A nanobody against an anti-anti-sigma factor

The surface this nanobody covers on the anti-anti-sigma factor of Actinoplanes friuliensis includes the end of a helix, the loop and strand that follow, and parts of a second helix and neighboring segments. All structures and binding effects here are computed, and the predictions may be mistaken.

Target: MVRVTVSGDVDAGTAPMLDRALQQALDQGQDRLEIDLAGVTHFSCAGLVVLVQTAERCRGDFVVVRTAAAVRRLLRVLDPPPLPSASSEGVTAELRF

Starting nanobody: EVQLVESGGGLVQAGGSLGLSCSASGLTGGLFVMGWYRQAPGKQREFVARISSSGSTDYADTVKGRFTISRDNAKNTVYLQMNSLKPEDTAVYYCSSRRLFGPAYWGQGTLVTVSS

Structure prediction before any mutation:
């Protein structure tokens, strides 16, 4: 399992860095990619596009383990309720914007 | 509730071909990525192929050029055409379906045996 933790604003200026980090996480070839968005303070359509593209490319599970309220509303339009127990093992990455 | 039913497994000689299908029910709301995995006795389950809701495909290196995944969104069905089969392809084949943001659902599997 690989986990990516994101904090700060996700907008058109920061989305490319998020995309690169998620591509690197996918390249590790783990069976599960977890993303923690609880620290996200702003989340635009650019961020949503990155998440959708990553989810479509993921060979294993792609799970959003925590969200902020605005992010949760956007994700519920695409995917129903989400928070399975997070794995305690694996590689973790943290992105601060 | 999501249910996945595989069919098409069986015994085939090496060099032969076999088509698998997986019918999904209960897929409500959102977009789904569908795929095939396999597990040989005593080995870990391994990725075989994936198809996104838009039709983009990805294959394990061990099956590229021999296997083709496709889907029929109107029937919620995913297919795996397996050509040039080898004894090493012998496994239980599992269909999977995953929402974009969530864990996968799994079928019960269908056995494929490739004899030399």

Numbering is sequential along each chain, with no antibody scheme. Mutations are always in the binder. Each round is compared with the reference, the best design so far.

Problem 1. What do F32→Y and V33→Y in CDR1 do alongside P103→S in CDR3?

Solution. Predicted binding is improved, and this becomes the reference. Where valine only grazed target A55 and E56, Y33 packs against both and hydrogen-bonds to their backbones. S103 adds hydrogen bonds to target R32 and D61, while Y32 just brushes E56. Some CDR2 contacts go, but the new polar bonds plausibly outweigh them.

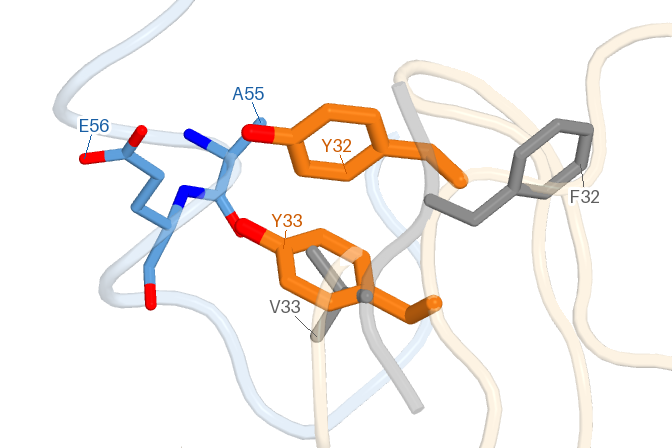
V33→Y and F32→Y by target A55 and E56, with old side chains gray, new ones orange and target residues blue. In every panel, a dashed line is a polar contact in that particular model; some don't hold up in repeat predictions, and the text doesn't count them.

Problem 2. What about Y33→T with S103→P?

Solution. The pair ranks far worse, and no reliable pose emerges. Threonine is probably too short to replace tyrosine's contacts, and proline lacks the hydroxyl that serine offers target R32 and D61.

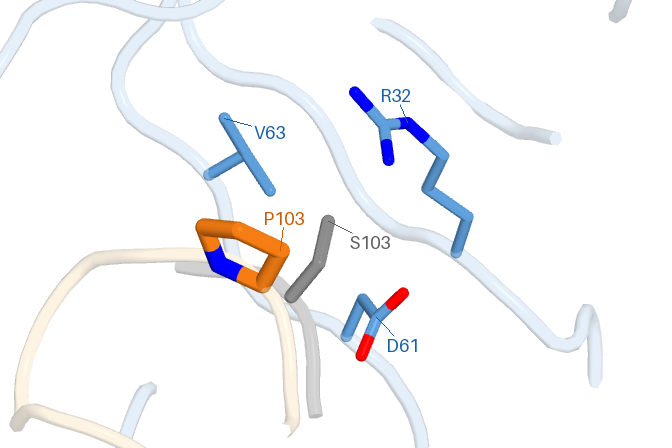
S103→P near target R32, D61 and V63.

Problem 3. Suppose S103→P comes with R98→K, also in CDR3?

Solution. Predicted affinity is much lower, with no trustworthy pose. In the reference, R98 hydrogen-bonds to the backbone of target A55, C58 and G60. Lysine keeps the charge but lacks the broad guanidinium group suited to bridging several carbonyls, though proline may share the blame.

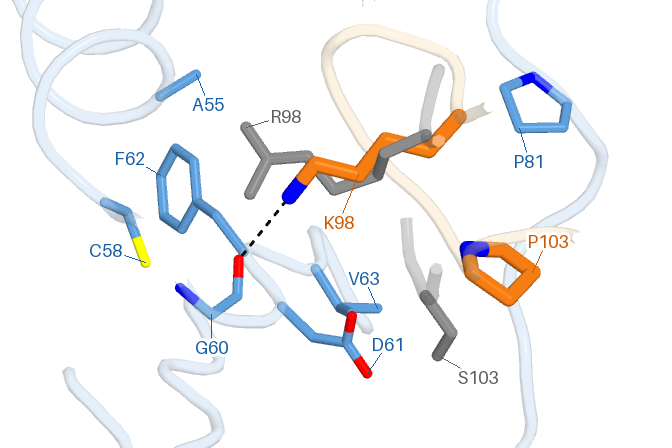
R98→K and S103→P near target A55, C58, G60 and D61.

Problem 4. How does G30→R in CDR1 fare with R50→N and Y59→H in CDR2?

Solution. It comes out behind in the prediction. N50 loses arginine's hydrogen bonds to the backbone of target E56 and C58, and H59 loses a faint contact with target R59. R30 merely skims target D79, apparently too little compensation.

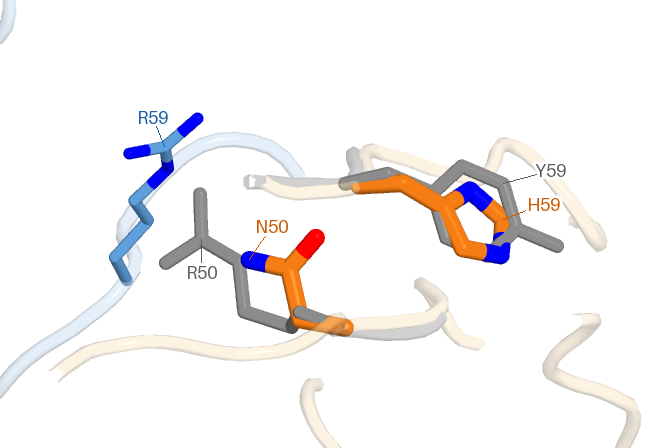
R50→N and Y59→H near target R59, with the old binder laid onto the new pose.

Problem 5. What follows from G29→S in CDR1 and S56→I in CDR2?

Solution. The design ranks better and takes over as the reference. Neither position contacts the target steadily, before or after, so any effect seems indirect. Binder Y32 now packs and hydrogen-bonds with target E56, while Y33 lets go of target A55.

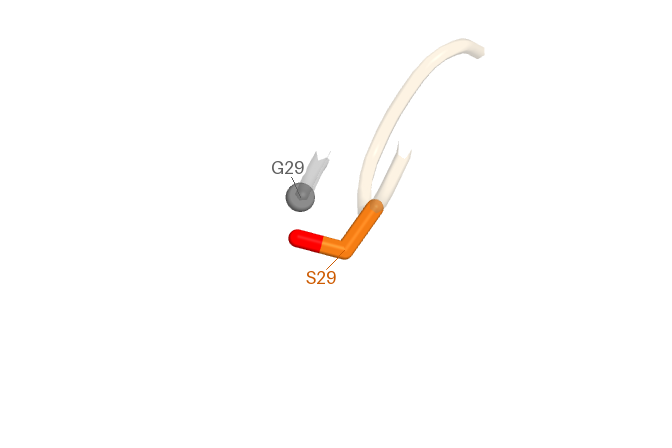
G29→S, with no target residue close enough to draw.

Problem 6. Now take Y33→M, R50→W and S103→Y: what happens?

Solution. Predicted binding is reduced. M33 still lies against target E56 but drops the backbone hydrogen bond, and W50 gives up arginine's three. Y103 trades serine's bonds to target R32 and D61 for packing and a bond to the target S85 backbone. The losses seem to outweigh even a gained salt bridge between binder R99 and target D79.

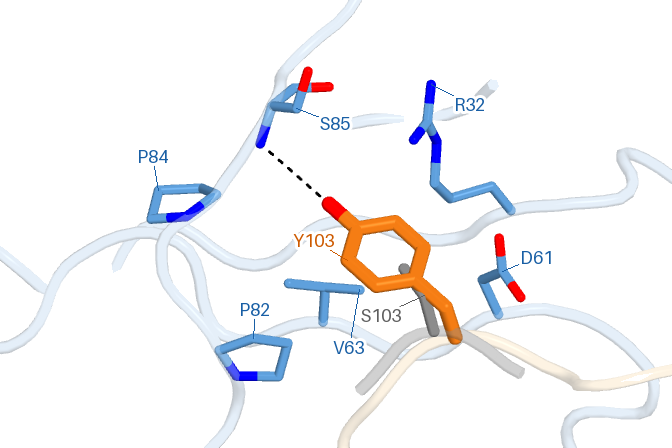
S103→Y near target R32, D61, V63 and S85.

Problem 7. Where do R50→M, F101→V and A104→Y lead?

Solution. They are computed to be strongly unfavorable, and the pose is uncertain. The reference's F101 nestles among target L51, A55, F62, V64, L75 and L78. Valine would probably underfill this hydrophobic pocket, although three simultaneous changes blur the cause.

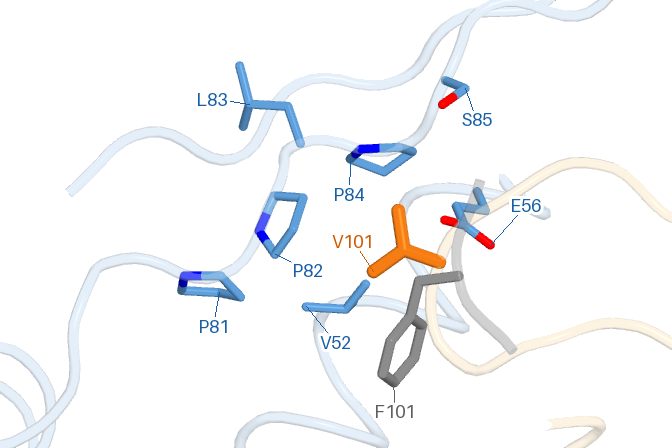
F101→V near target V52, E56 and P81.

Problem 8. What is the effect of G30→F, Y33→T and A104→N?

Solution. The variant ranks much worse, without a dependable pose. Threonine may again miss tyrosine's hold on target E56, or phenylalanine may crowd the spot where glycine grazes target D79.

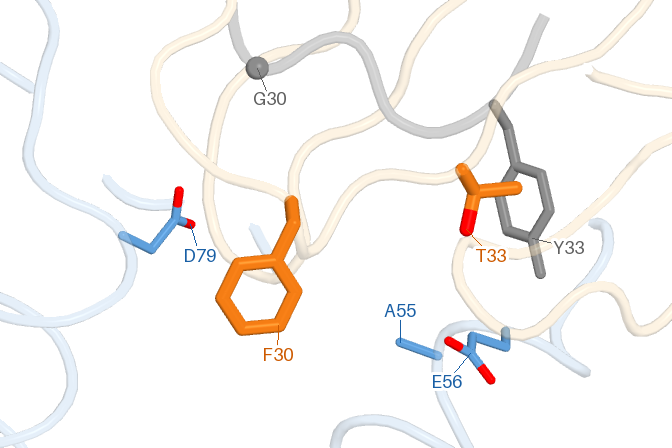
Y33→T and G30→F near target A55, E56 and D79.

Problem 9. And Y33→L, R50→N and A104→L together?

Solution. This set comes out ahead in the prediction and is the new reference. L104 keeps alanine's backbone hydrogen bond to target D61 and adds packing on target G60. L33 rests against target E56 without tyrosine's hydrogen bond, and binder S52 and S54 engage E56 in place of Y32. N50 sheds arginine's backbone bonds, as in round 4, so those bonds appear dispensable in the right company.

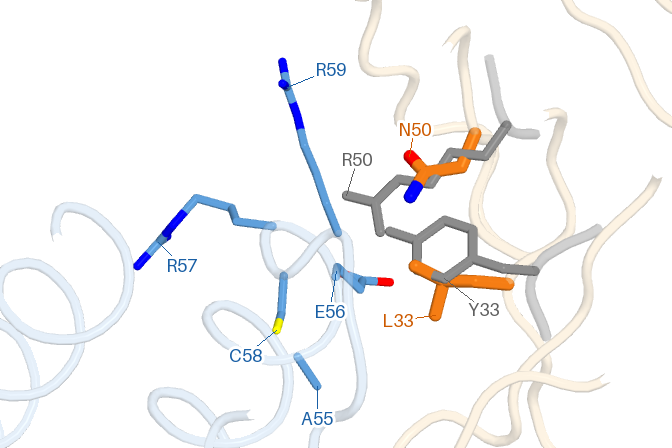
R50→N and Y33→L beside target A55 through R59.

Problem 10. How do Y59→K, R98→S and L104→T compare?

Solution. Predicted affinity is far lower, and no pose is convincing. Serine is likely too short for R98's three backbone partners, while lysine would bring positive charge near target R59.

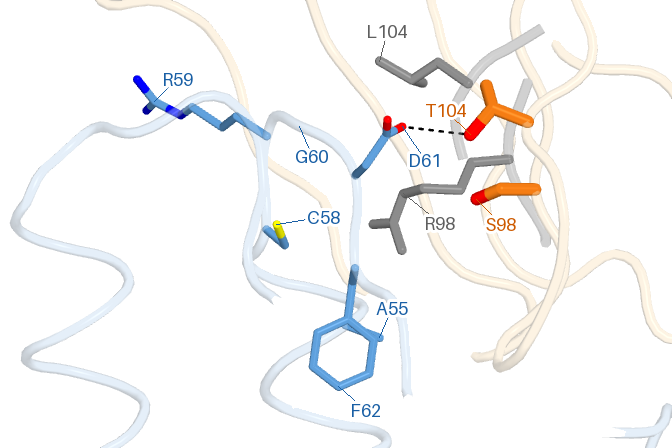
R98→S and L104→T near target A55, C58, G60 and D61.

Problem 11. What if L31→Y in CDR1 joins R98→K and G102→V in CDR3?

Solution. The design falls far behind in the prediction, with its placement unresolved. Besides R98's bonds, the mutations put at risk G102's backbone pairing with target F62, where a branched side chain may fit poorly.

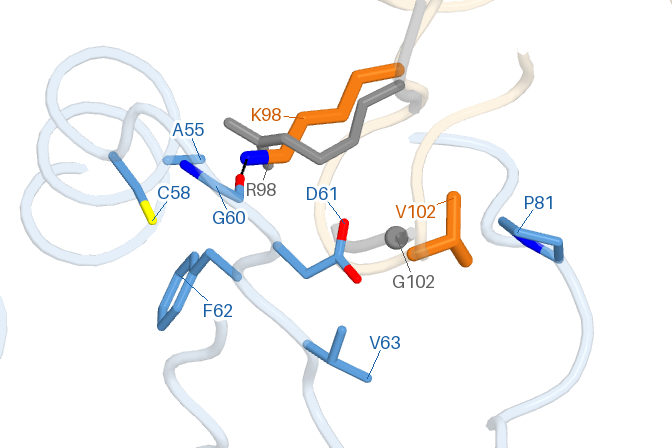
R98→K and G102→V near target C58, G60 and F62.

Problem 12. What becomes of a design with S29→R, G30→F and L104→P?

Solution. It ranks far worse and yields no credible pose. Proline has no amide hydrogen, which could break position 104's backbone bond to target D61. The other two mutations add bulk where small residues only skim target D79.

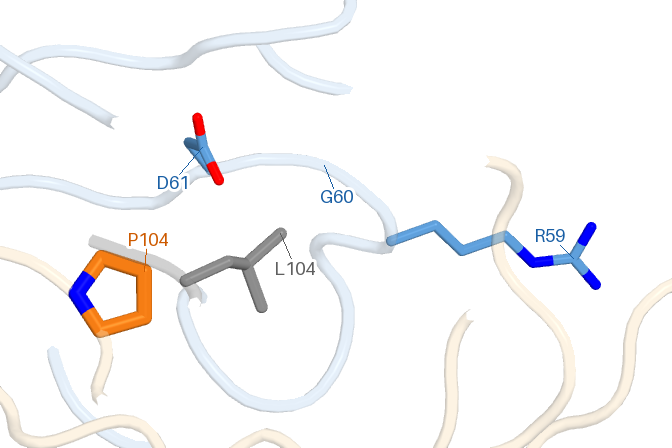
L104→P near target R59, G60 and D61.

Problem 13. How does the model treat L33→I, S103→D and L104→Y?

Solution. Predicted binding is greatly reduced. I33 still packs against target E56, and Y104 gains contacts with target R59. D103 forms a salt bridge with target R32 but sits beside the negative target D61, a plausible source of repulsion; neutral serine bonds to both.

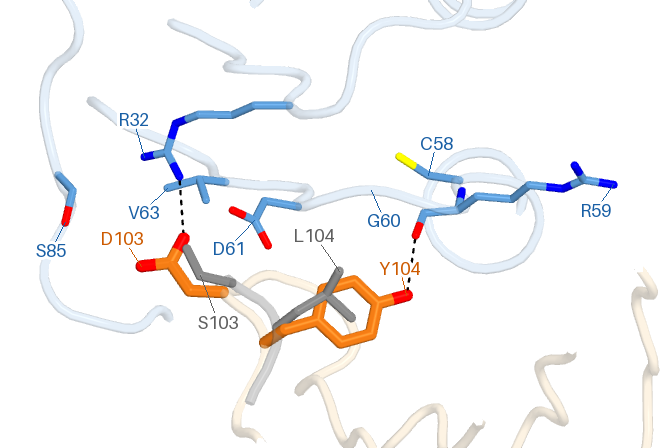
L104→Y and S103→D near target R32, R59 and D61.

Problem 14. What should we expect from S29→W, L100→K and F101→D?

Solution. The computed effect is very unfavorable, with no secure pose. In the reference, L100 covers target V52 and A55, and F101 fills the adjoining pocket. Burying charges on this greasy surface would likely be costly.

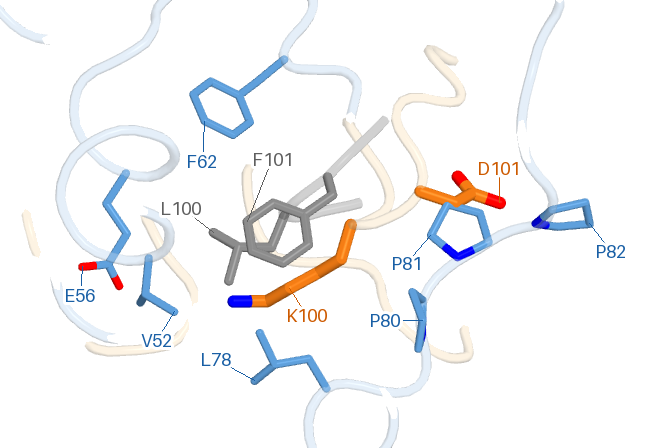
F101→D and L100→K near target V52, F62 and L78, with the variant laid onto the earlier pose.

Problem 15. Next come S29→T, D58→L and G102→Q: which way do they go?

Solution. They rank much worse. Binder L58 replaces a salt bridge to target R59 with packing alone, leaving that charge without its partner. T29 still grazes target D79, and Q102 keeps the backbone bond to target F62.

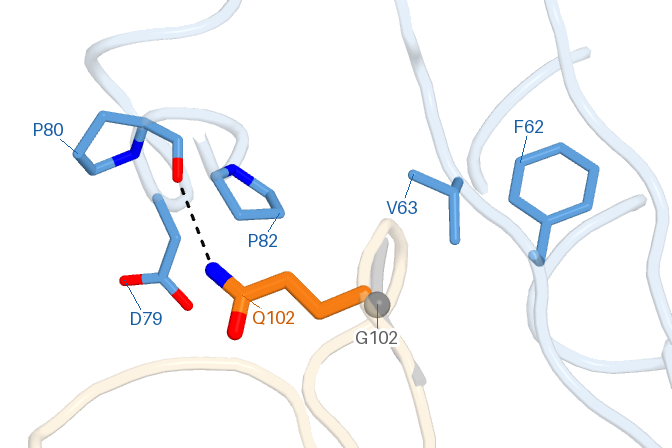
G102→Q near target F62, V63 and P80.

Problem 16. What does S54→R in CDR2 do with G102→M?

Solution. Predicted affinity drops sharply. R54 turns a hydrogen bond with target E56 into a salt bridge, and M102 keeps its backbone bond while touching target P81. Only L33's packing on E56 disappears, so the contacts hardly explain the drop.

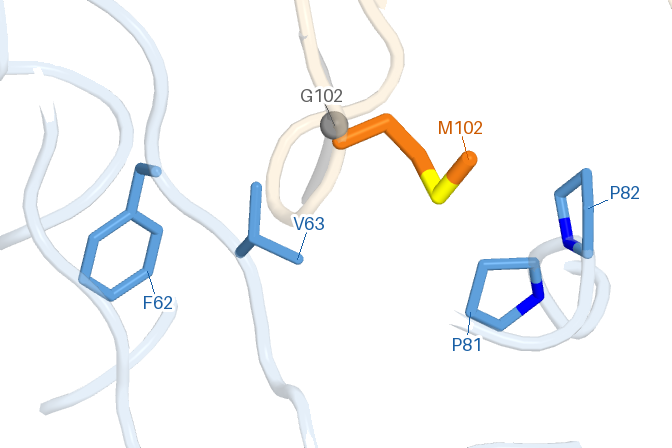
G102→M near target F62, V63 and P81.

Problem 17. What about pairing R98→K with G102→S?

Solution. This comes out far behind in the prediction. K98 bonds only to target G60, losing A55 and C58, which supports the idea that charge alone is insufficient. S102 retains its backbone bond, while binder Y32 replaces L33, S52 and S54 at target E56.

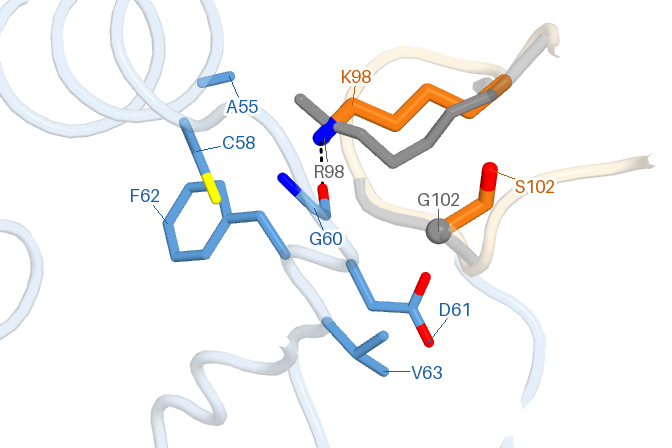
R98→K and G102→S near target A55, C58, G60 and F62.

Problem 18. How do L33→I, S52→L and R98→K turn out?

Solution. Predicted binding is much reduced. K98 only brushes arginine's three partners. L52 packs against target E56 as serine does, but I33 loosens there and S54's hydrogen bond goes, suggesting a weaker grip on the helix end.

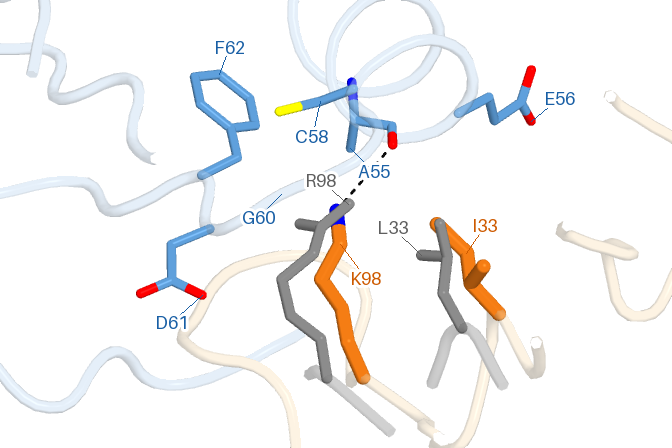
R98→K and L33→I near target A55, E56, C58 and G60.

The best design is that of round 9, which ranks far better than the start and has a confidently predicted interface. It carries G29→S, F32→Y, V33→L, R50→N, S56→I, P103→S and A104→L.

Final nanobody: EVQLVESGGGLVQAGGSLGLSCSASGLTSGLYLMGWYRQAPGKQREFVANISSSGITDYADTVKGRFTISRDNAKNTVYLQMNSLKPEDTAVYYCSSRRLFGSLYWGQGTLVTVSS

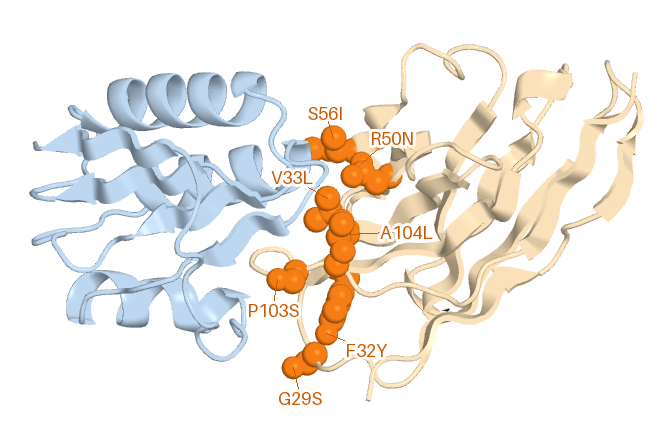
The final complex, with the target pale blue, the binder pale orange and side chains differing from the start as orange spheres.

What does this target want? No mutation is tested alone, so the lessons are inferences. The predictions favor a CDR3 with arginine at 98 for the target's backbone, leucine at 100 and phenylalanine at 101 for the hydrophobic patch, and glycine at 102 against the strand. They favor a small, neutral hydrogen-bonder at 103 between target R32 and D61, and leucine at 104 with its backbone bond intact.

Elsewhere, the favored binder surrounds target E56 with L33, S52 and S54, and holds target R59 with Y37, F47, D58 and Y59. The predictions argue against replacing R98, even with lysine, shrinking or charging the hydrophobic pair, adding a side chain at 102, placing an acid at 103, or putting proline at 103 or 104.